Side-chain replacements in a minibinder against PTS sugar transporter subunit IIA

The binder covers a surface of the bacterial PTS sugar transporter subunit IIA where the hydrophobic face of a helix meets a histidine-bearing strand and nearby loops, with charged residues around the rim. All structures and binding effects described here are inferred by computation, and none has been observed experimentally.

Target sequence: MKFTDLLSDAQIVVADAPAEKTAAIRLLIETLHERGVLERPADALSMVLEREAEYPTGIGCGVAIPHGNTWPVDEPIVAIGLFRPGLDFGAPDGQAASVLVLLLTATGMTSMHLKLLARISRLAKHGLAERLESLATAEEILHAVENCEHDFLDI

Starting binder sequence: DDEDEDFSDDERRFLDRVFFQVLAGYEGRDEAIEIIRSKSKKFGSSESLEKFAEDVYDEAFEQ

The predicted pose of the binder on its target:
Amino acid sequence: MKFTDLLSDAQIVVADAPAEKTAAIRLLIETLHERGVLERPADALSMVLEREAEYPTGIGCGVAIPHGNTWPVDEPIVAIGLFRPGLDFGAPDGQAASVLVLLLTATGMTSMHLKLLARISRLAKHGLAERLESLATAEEILHAVENCEHDFLDI
Amino acid sequence: DDEDEDFSDDERRFLDRVFFQVLAGYEGRDEAIEIIRSKSKKFGSSESLEKFAEDVYDEAFEQ
């Protein structure tokens, strides 16, 4: 399964970065709710912030993966937030994250959850944030993510 | 799929922590497996967690 199989224009948000990571996660989730992508923004936000507080989700290379459990769903909910300038997500390389990849999975999706984390990490390692840095629209960003996944994954 | 049904919330949180610890260091699957062996005894057998981690981390670190 490709990460980009789970992604559409509606799941991509471009915004000026707010003051800190909690505000960025909130903005992303609230925007997705306004667009009809997710149903329970307060529950999603609570779960993601709880997980983020345990161990920051910056993975380096300009990417963070804020994530958490959801209510029962048929498939994972994913989204991309592109925030400028980048925000501190505790990445080991010290780089601010301009690309947030939101990952929401239900209880019982542990294998898929971790496989998607691995896929997103591989995308980040192969230049995802650099490819997105100057893009402005969800359509441009979706296309670039699809190309990045195609270039680095044997699918 | 069949692997997702067997892990508790505590096991998911443990695997998630190990995953980010290894990814943050850009280390390979052998380090993740050693962490699981050393820290998973509280979940009973570590063998199922190791086999699952091997499959996931092989995908994450393939060329």

The 63-residue binder initially engages mainly through helix 2. Its D16 forms a salt bridge with target R51 and hydrogen bonds with target H67 and H113, while its F20 rests among target Y55, T57, I59, I65, H67 and L117. From helix 4, binder F52 and V56 meet target T110, S111 and L114. Each round makes replacements in the binder and is compared with the parent sequence, the best design up to that point.

Round 1. D4L and R12Q together leave predicted binding about the same. In helix 1, leucine gives up the aspartate's hydrogen bond to the backbone of target S111. In helix 2, glutamine gains one to target T110, which arginine only grazed, while binder R13 loses its salt bridge with target E54. These changes may offset each other, and the parent sequence stays.

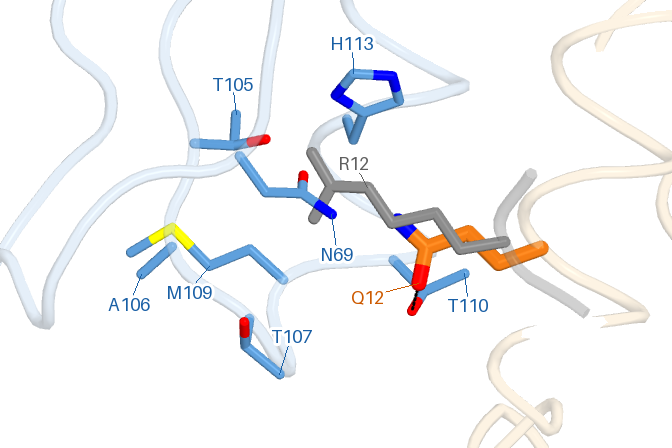
R12Q near target N69, T107 and T110, with the old side chain gray, the new one orange and target residues blue. Only one of the repeated predictions is pictured each time, with dashes for its possible hydrogen bonds; the text follows the consensus of the predictions, so the two can differ.

Round 2. With A60E in helix 4, computed binding is essentially unchanged. Alanine only brushes target A118 and R122, whereas glutamate lies against target K115 and A118 and pairs with R122. The charge suits this basic patch but brings no net gain, and it is not kept.

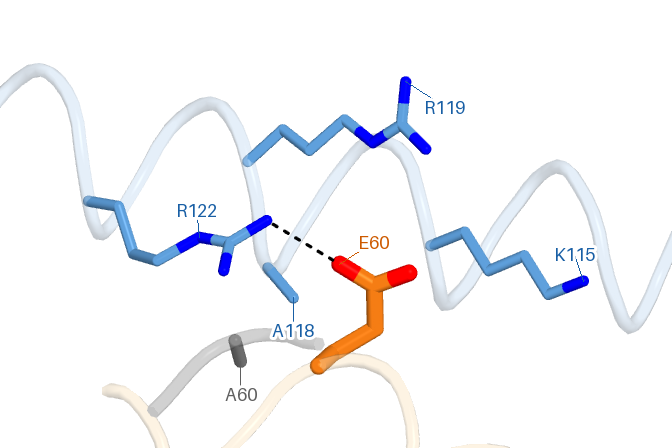
A60E with target K115, A118, R119 and R122.

Round 3. D2P gives a better predicted binder. Neither residue holds a steady target contact from helix 1, although binder Q21 now leans on target Y55. The benefit is presumably indirect, perhaps because proline suits the start of a helix. D2P enters the parent sequence.

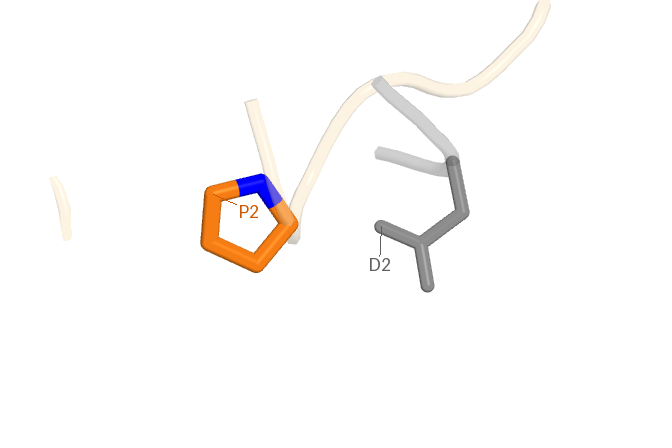
D2P, with the old binder laid onto the new pose.

Round 4. Predicted binding is weaker with L15I and A60M. Isoleucine in helix 2 sits more firmly on target L114, and binder F19 reaches target L117. Methionine meets target A118, but the hydrogen bond from the backbone of binder A60 to target R122 disappears. Neither replacement can be singled out, and both are dropped.

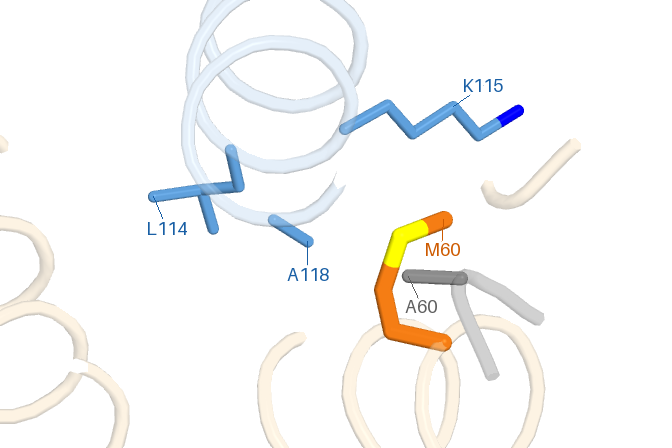
A60M with target L114, K115 and A118.

Round 5. F19Q makes a far poorer predicted binder. The helix 2 phenylalanine lay against target L114. Glutamine still touches it, bonds to its backbone and reaches target L117, but binder F20 and Q21 lose target Y55. A polar amide probably covers this hydrophobic patch less well than a ring, and F19 is retained.

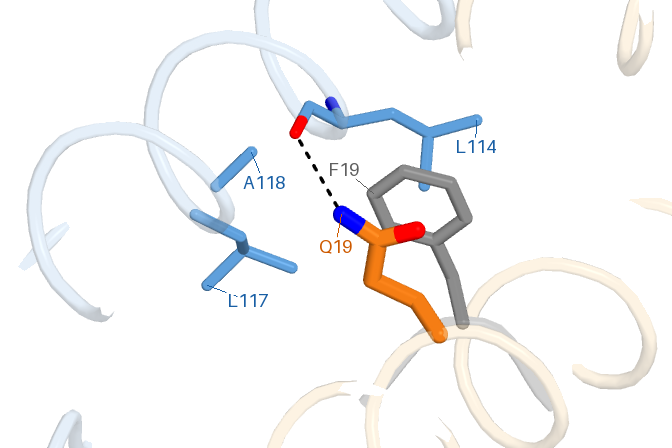
F19Q with target L114, L117 and A118.

Round 6. F43H combined with A60M is expected to reduce affinity. Position 43, in helix 3, has no steady target contact with either side chain. Methionine again trades the backbone bond to target R122 for contact with target A118. Its recurrence casts suspicion on A60M, though F43H could affect the fold. Neither is kept.

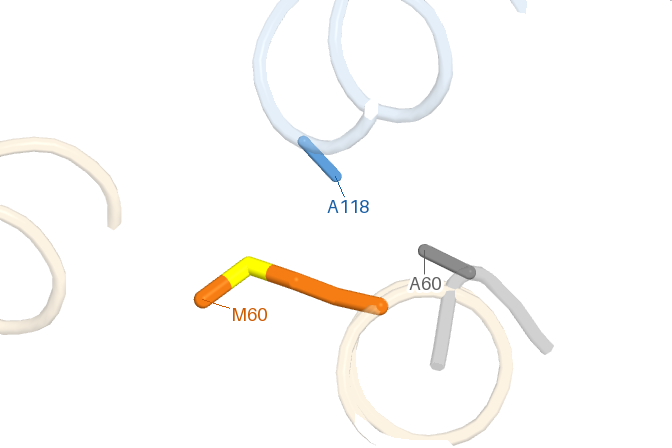
A60M beside target A118.

Round 7. Computed binding goes down with D4N. The helix 1 aspartate skims target S111 and the asparagine skims target G108, while binder F52 gains target L114. These contacts do not explain the decline. The parent sequence stands.

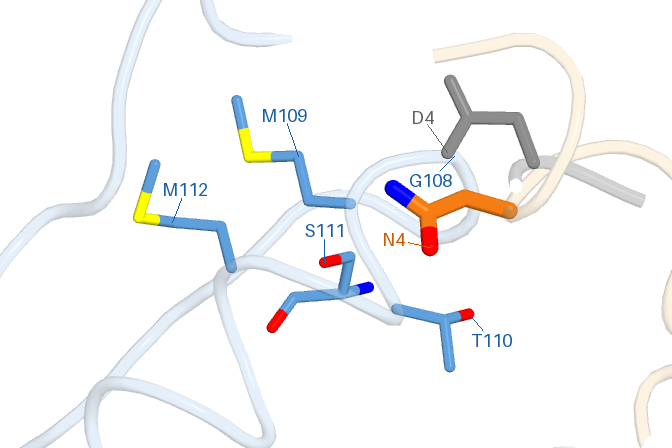
D4N with target G108, M109, T110 and S111.

Round 8. A24M is a poorer predicted binder and is set aside. Alanine in helix 2 fits against target I59 and P92, whereas methionine keeps only I59. The space beside these loops seems to suit a small side chain.

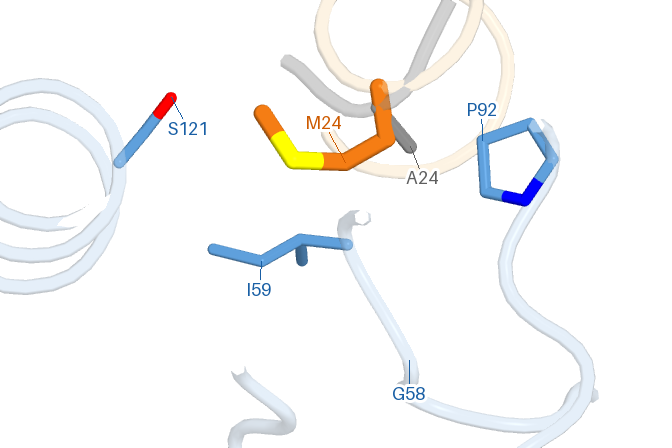
A24M with target G58, I59, P92 and S121.

Round 9. With G25N and V56I, predicted binding is stronger. Asparagine in helix 2 lightly touches target Y55 and P92, where glycine had no steady contact. In helix 4, isoleucine extends valine's contact with target L114 to S111 and K115. Fuller packing is a plausible cause, but the replacements are not tested separately. Both are carried forward.

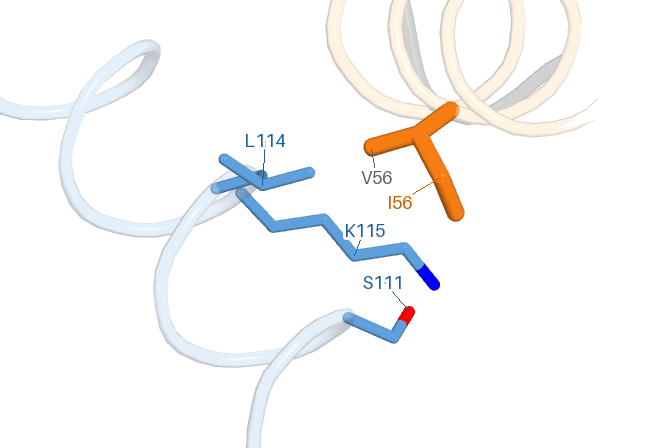
V56I with target S111, L114 and K115.

Round 10. E54I is expected to enhance affinity and joins the parent sequence. This helix 4 position has no steady target contact before or after, and binder F20 even loses target L117. The contacts do not account for the gain, which may arise within the binder.

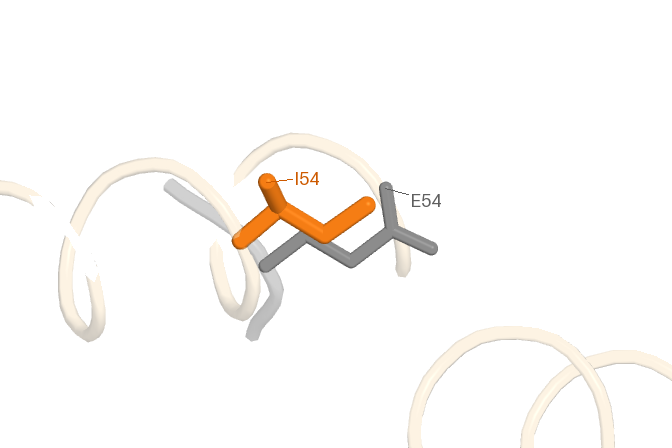
E54I, with no target residue close enough to be drawn.

Round 11. D30E has little effect on computed binding. Both acidic residues stay clear of the target in helix 3. A hydrogen bond appears between binder E5 and target S111 without evident benefit, and D30 stays.

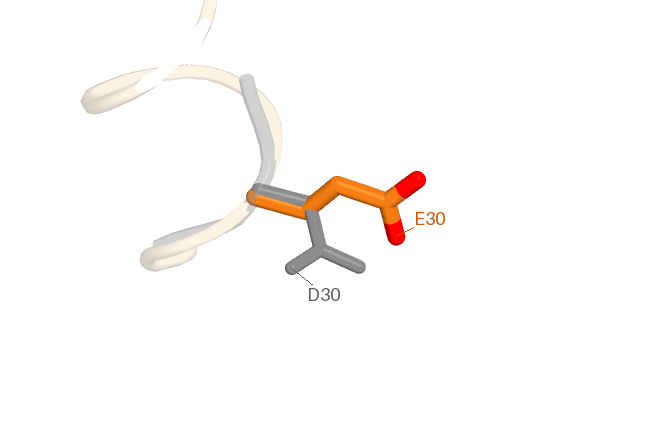
D30E, with no target residue within drawing range.

Round 12. Predicted binding is much weaker with A60L, which is discarded. Leucine meets target A118 but forfeits the backbone bond to target R122. Binder I56 and E59 also lose contact with target K115, and binder F61 with target A118. Hydrophobic bulk probably displaces helix 4, whereas the glutamate of round 2 could compensate by pairing with R122.

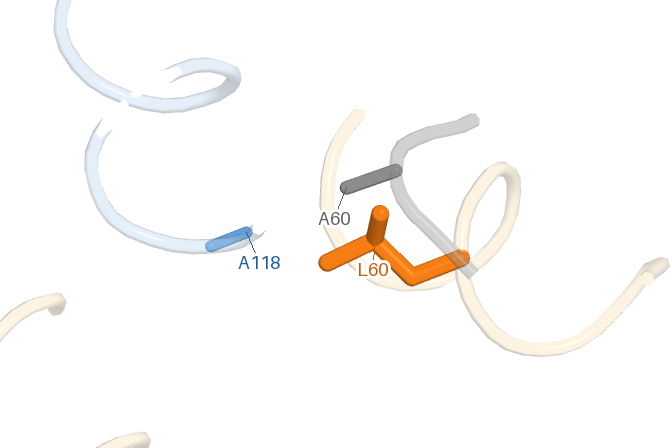
A60L beside target A118.

Round 13. E3Y is a comparable predicted binder. The helix 1 glutamate had no steady contact, while tyrosine bonds to the backbone of target V73 and lies on target A106, G108 and M109. Binder P2 and D4 also engage that loop. The larger interface yields no clear advantage, so the parent sequence is unchanged.

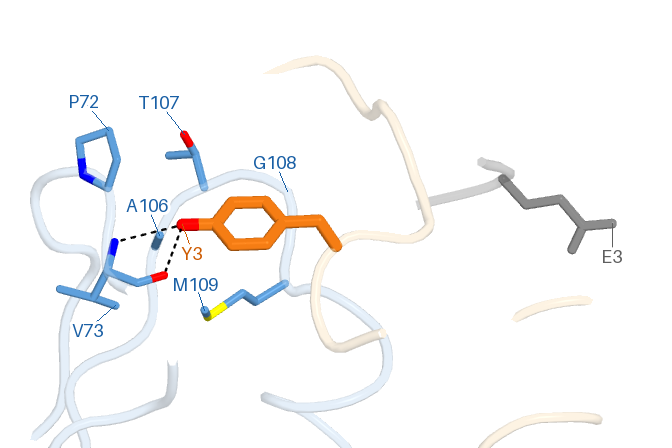
E3Y with target V73, A106, G108 and M109, the old binder laid onto the new pose.

Round 14. With I33V, computed binding holds steady. Neither side chain makes lasting target contact from helix 3, which apparently tolerates the smaller residue. The replacement is not adopted.

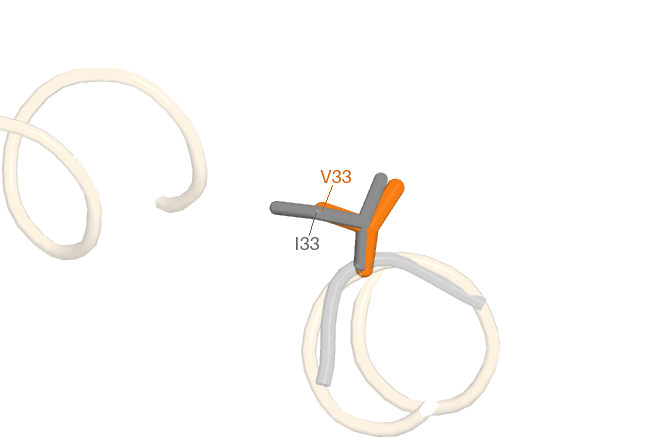
I33V, with no target residue near enough to be shown.

Round 15. E59P is expected to reduce affinity sharply. The glutamate lies along target K115 and forms a salt bridge with it. Proline loses both interactions and may also distort helix 4. New contacts of binder F20 with target L117 and binder N25 with target Y55 do not compensate, and E59 remains.

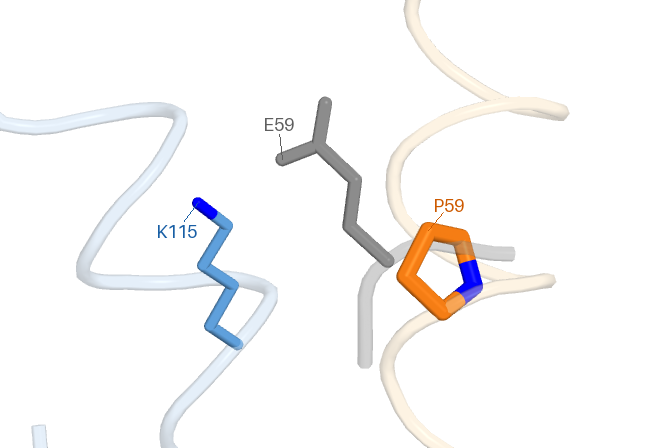
E59P beside target K115.

Round 16. D4P leaves predicted binding about level and is not kept. Aspartate here rests on target T110, while proline just reaches target G108. With leucine also tolerated in round 1, the acidic group seems dispensable, leaving the asparagine result unexplained.

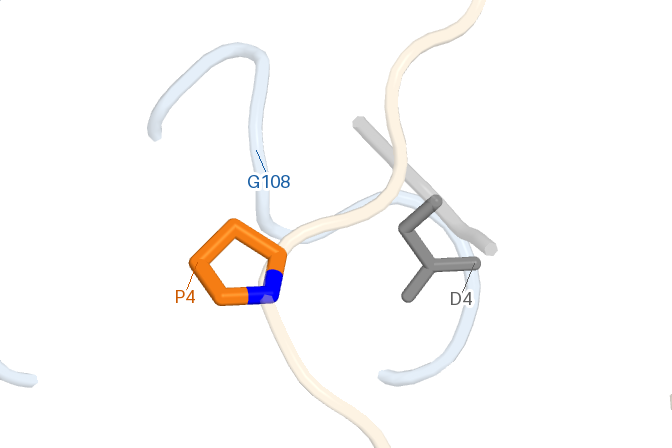
D4P near target G108, with the old binder laid onto the new pose.

Round 17. Computed binding goes down steeply with R12T and F52L. Threonine exchanges arginine's contact with target T107 for a hydrogen bond to target T110. Leucine in helix 4 scarcely reaches target S111, where phenylalanine covered both T110 and S111, and binder E59 loses its packing against target K115. Loss of the ring is a plausible but unisolated cause. Both replacements are dropped.

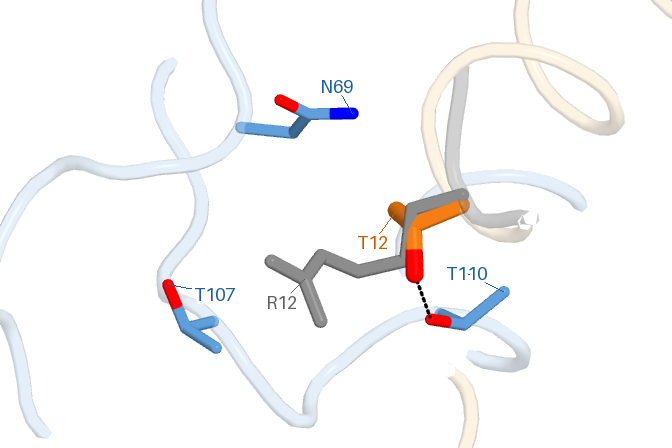
R12T with target N69, T107 and T110.

Round 18. L15F yields a much poorer predicted binder. Leucine only grazes target T110 and L114, while phenylalanine presses on L114 and binder F20 regains target L117. Added contact does not explain the loss; the ring may crowd its neighbours around helix 2. L15 is retained.

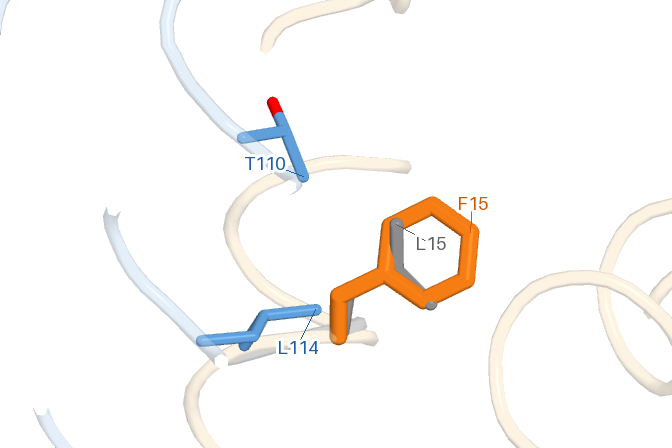
L15F with target T110 and L114.

Round 19. Y26V makes no appreciable difference to predicted binding. Either loop residue only brushes target K125, and a new salt bridge from binder E27 to that lysine brings no net gain. The parent sequence stays.

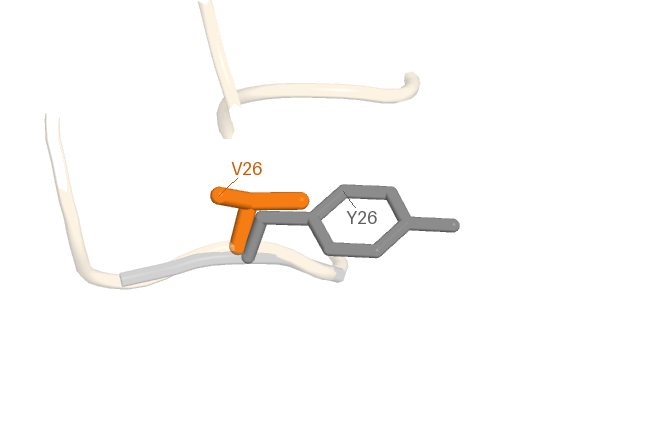
Y26V, with no target residue close enough to be drawn.

The best design carries D2P, G25N, E54I and V56I. It is a far better predicted binder than the starting design, and its interface is modelled with confidence.

Final binder sequence: DPEDEDFSDDERRFLDRVFFQVLANYEGRDEAIEIIRSKSKKFGSSESLEKFAIDIYDEAFEQ

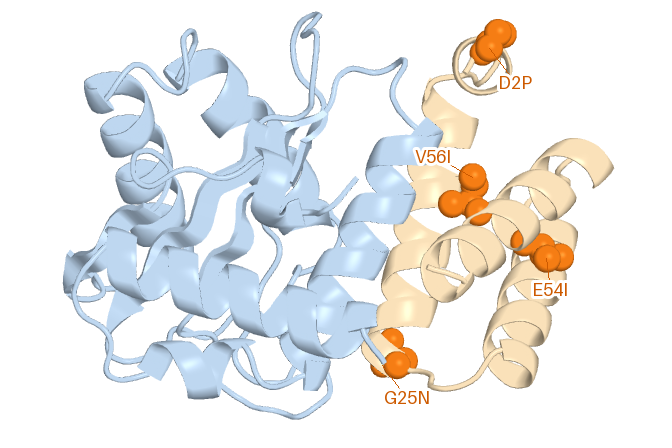
The final complex, with the target pale blue, the binder pale orange and side chains that differ from the start as orange spheres.

The predictions favor a closely fitted hydrophobic centre with complementary charges around it. Binder F20 covers the target's Y55 to I59 loop, I65 and H67, and binder L23 covers target L117, A118 and S121. Binder D16 pairs with target R51, H67 and H113, and binder R13 and R17 with target E54. These persist in the models but are never replaced directly.

Along the target helix, the predictions favor an aromatic residue at binder position 19 against target L114 and an acid at 59 facing target K115. With less certainty, because they come from paired replacements, they favor phenylalanine at 52 and isoleucine at 56. Alanine suits binder position 24, beside target I59 and P92, and position 60, where the backbone meets target R122 and glutamate is also tolerated. Away from the interface, proline at 2 and isoleucine at 54 are favored.

The predictions argue against extra hydrophobic bulk at binder positions 15, 24 and 60, glutamine at 19, proline at 59 and asparagine at 4. Additional contacts at the rim do not by themselves raise predicted affinity.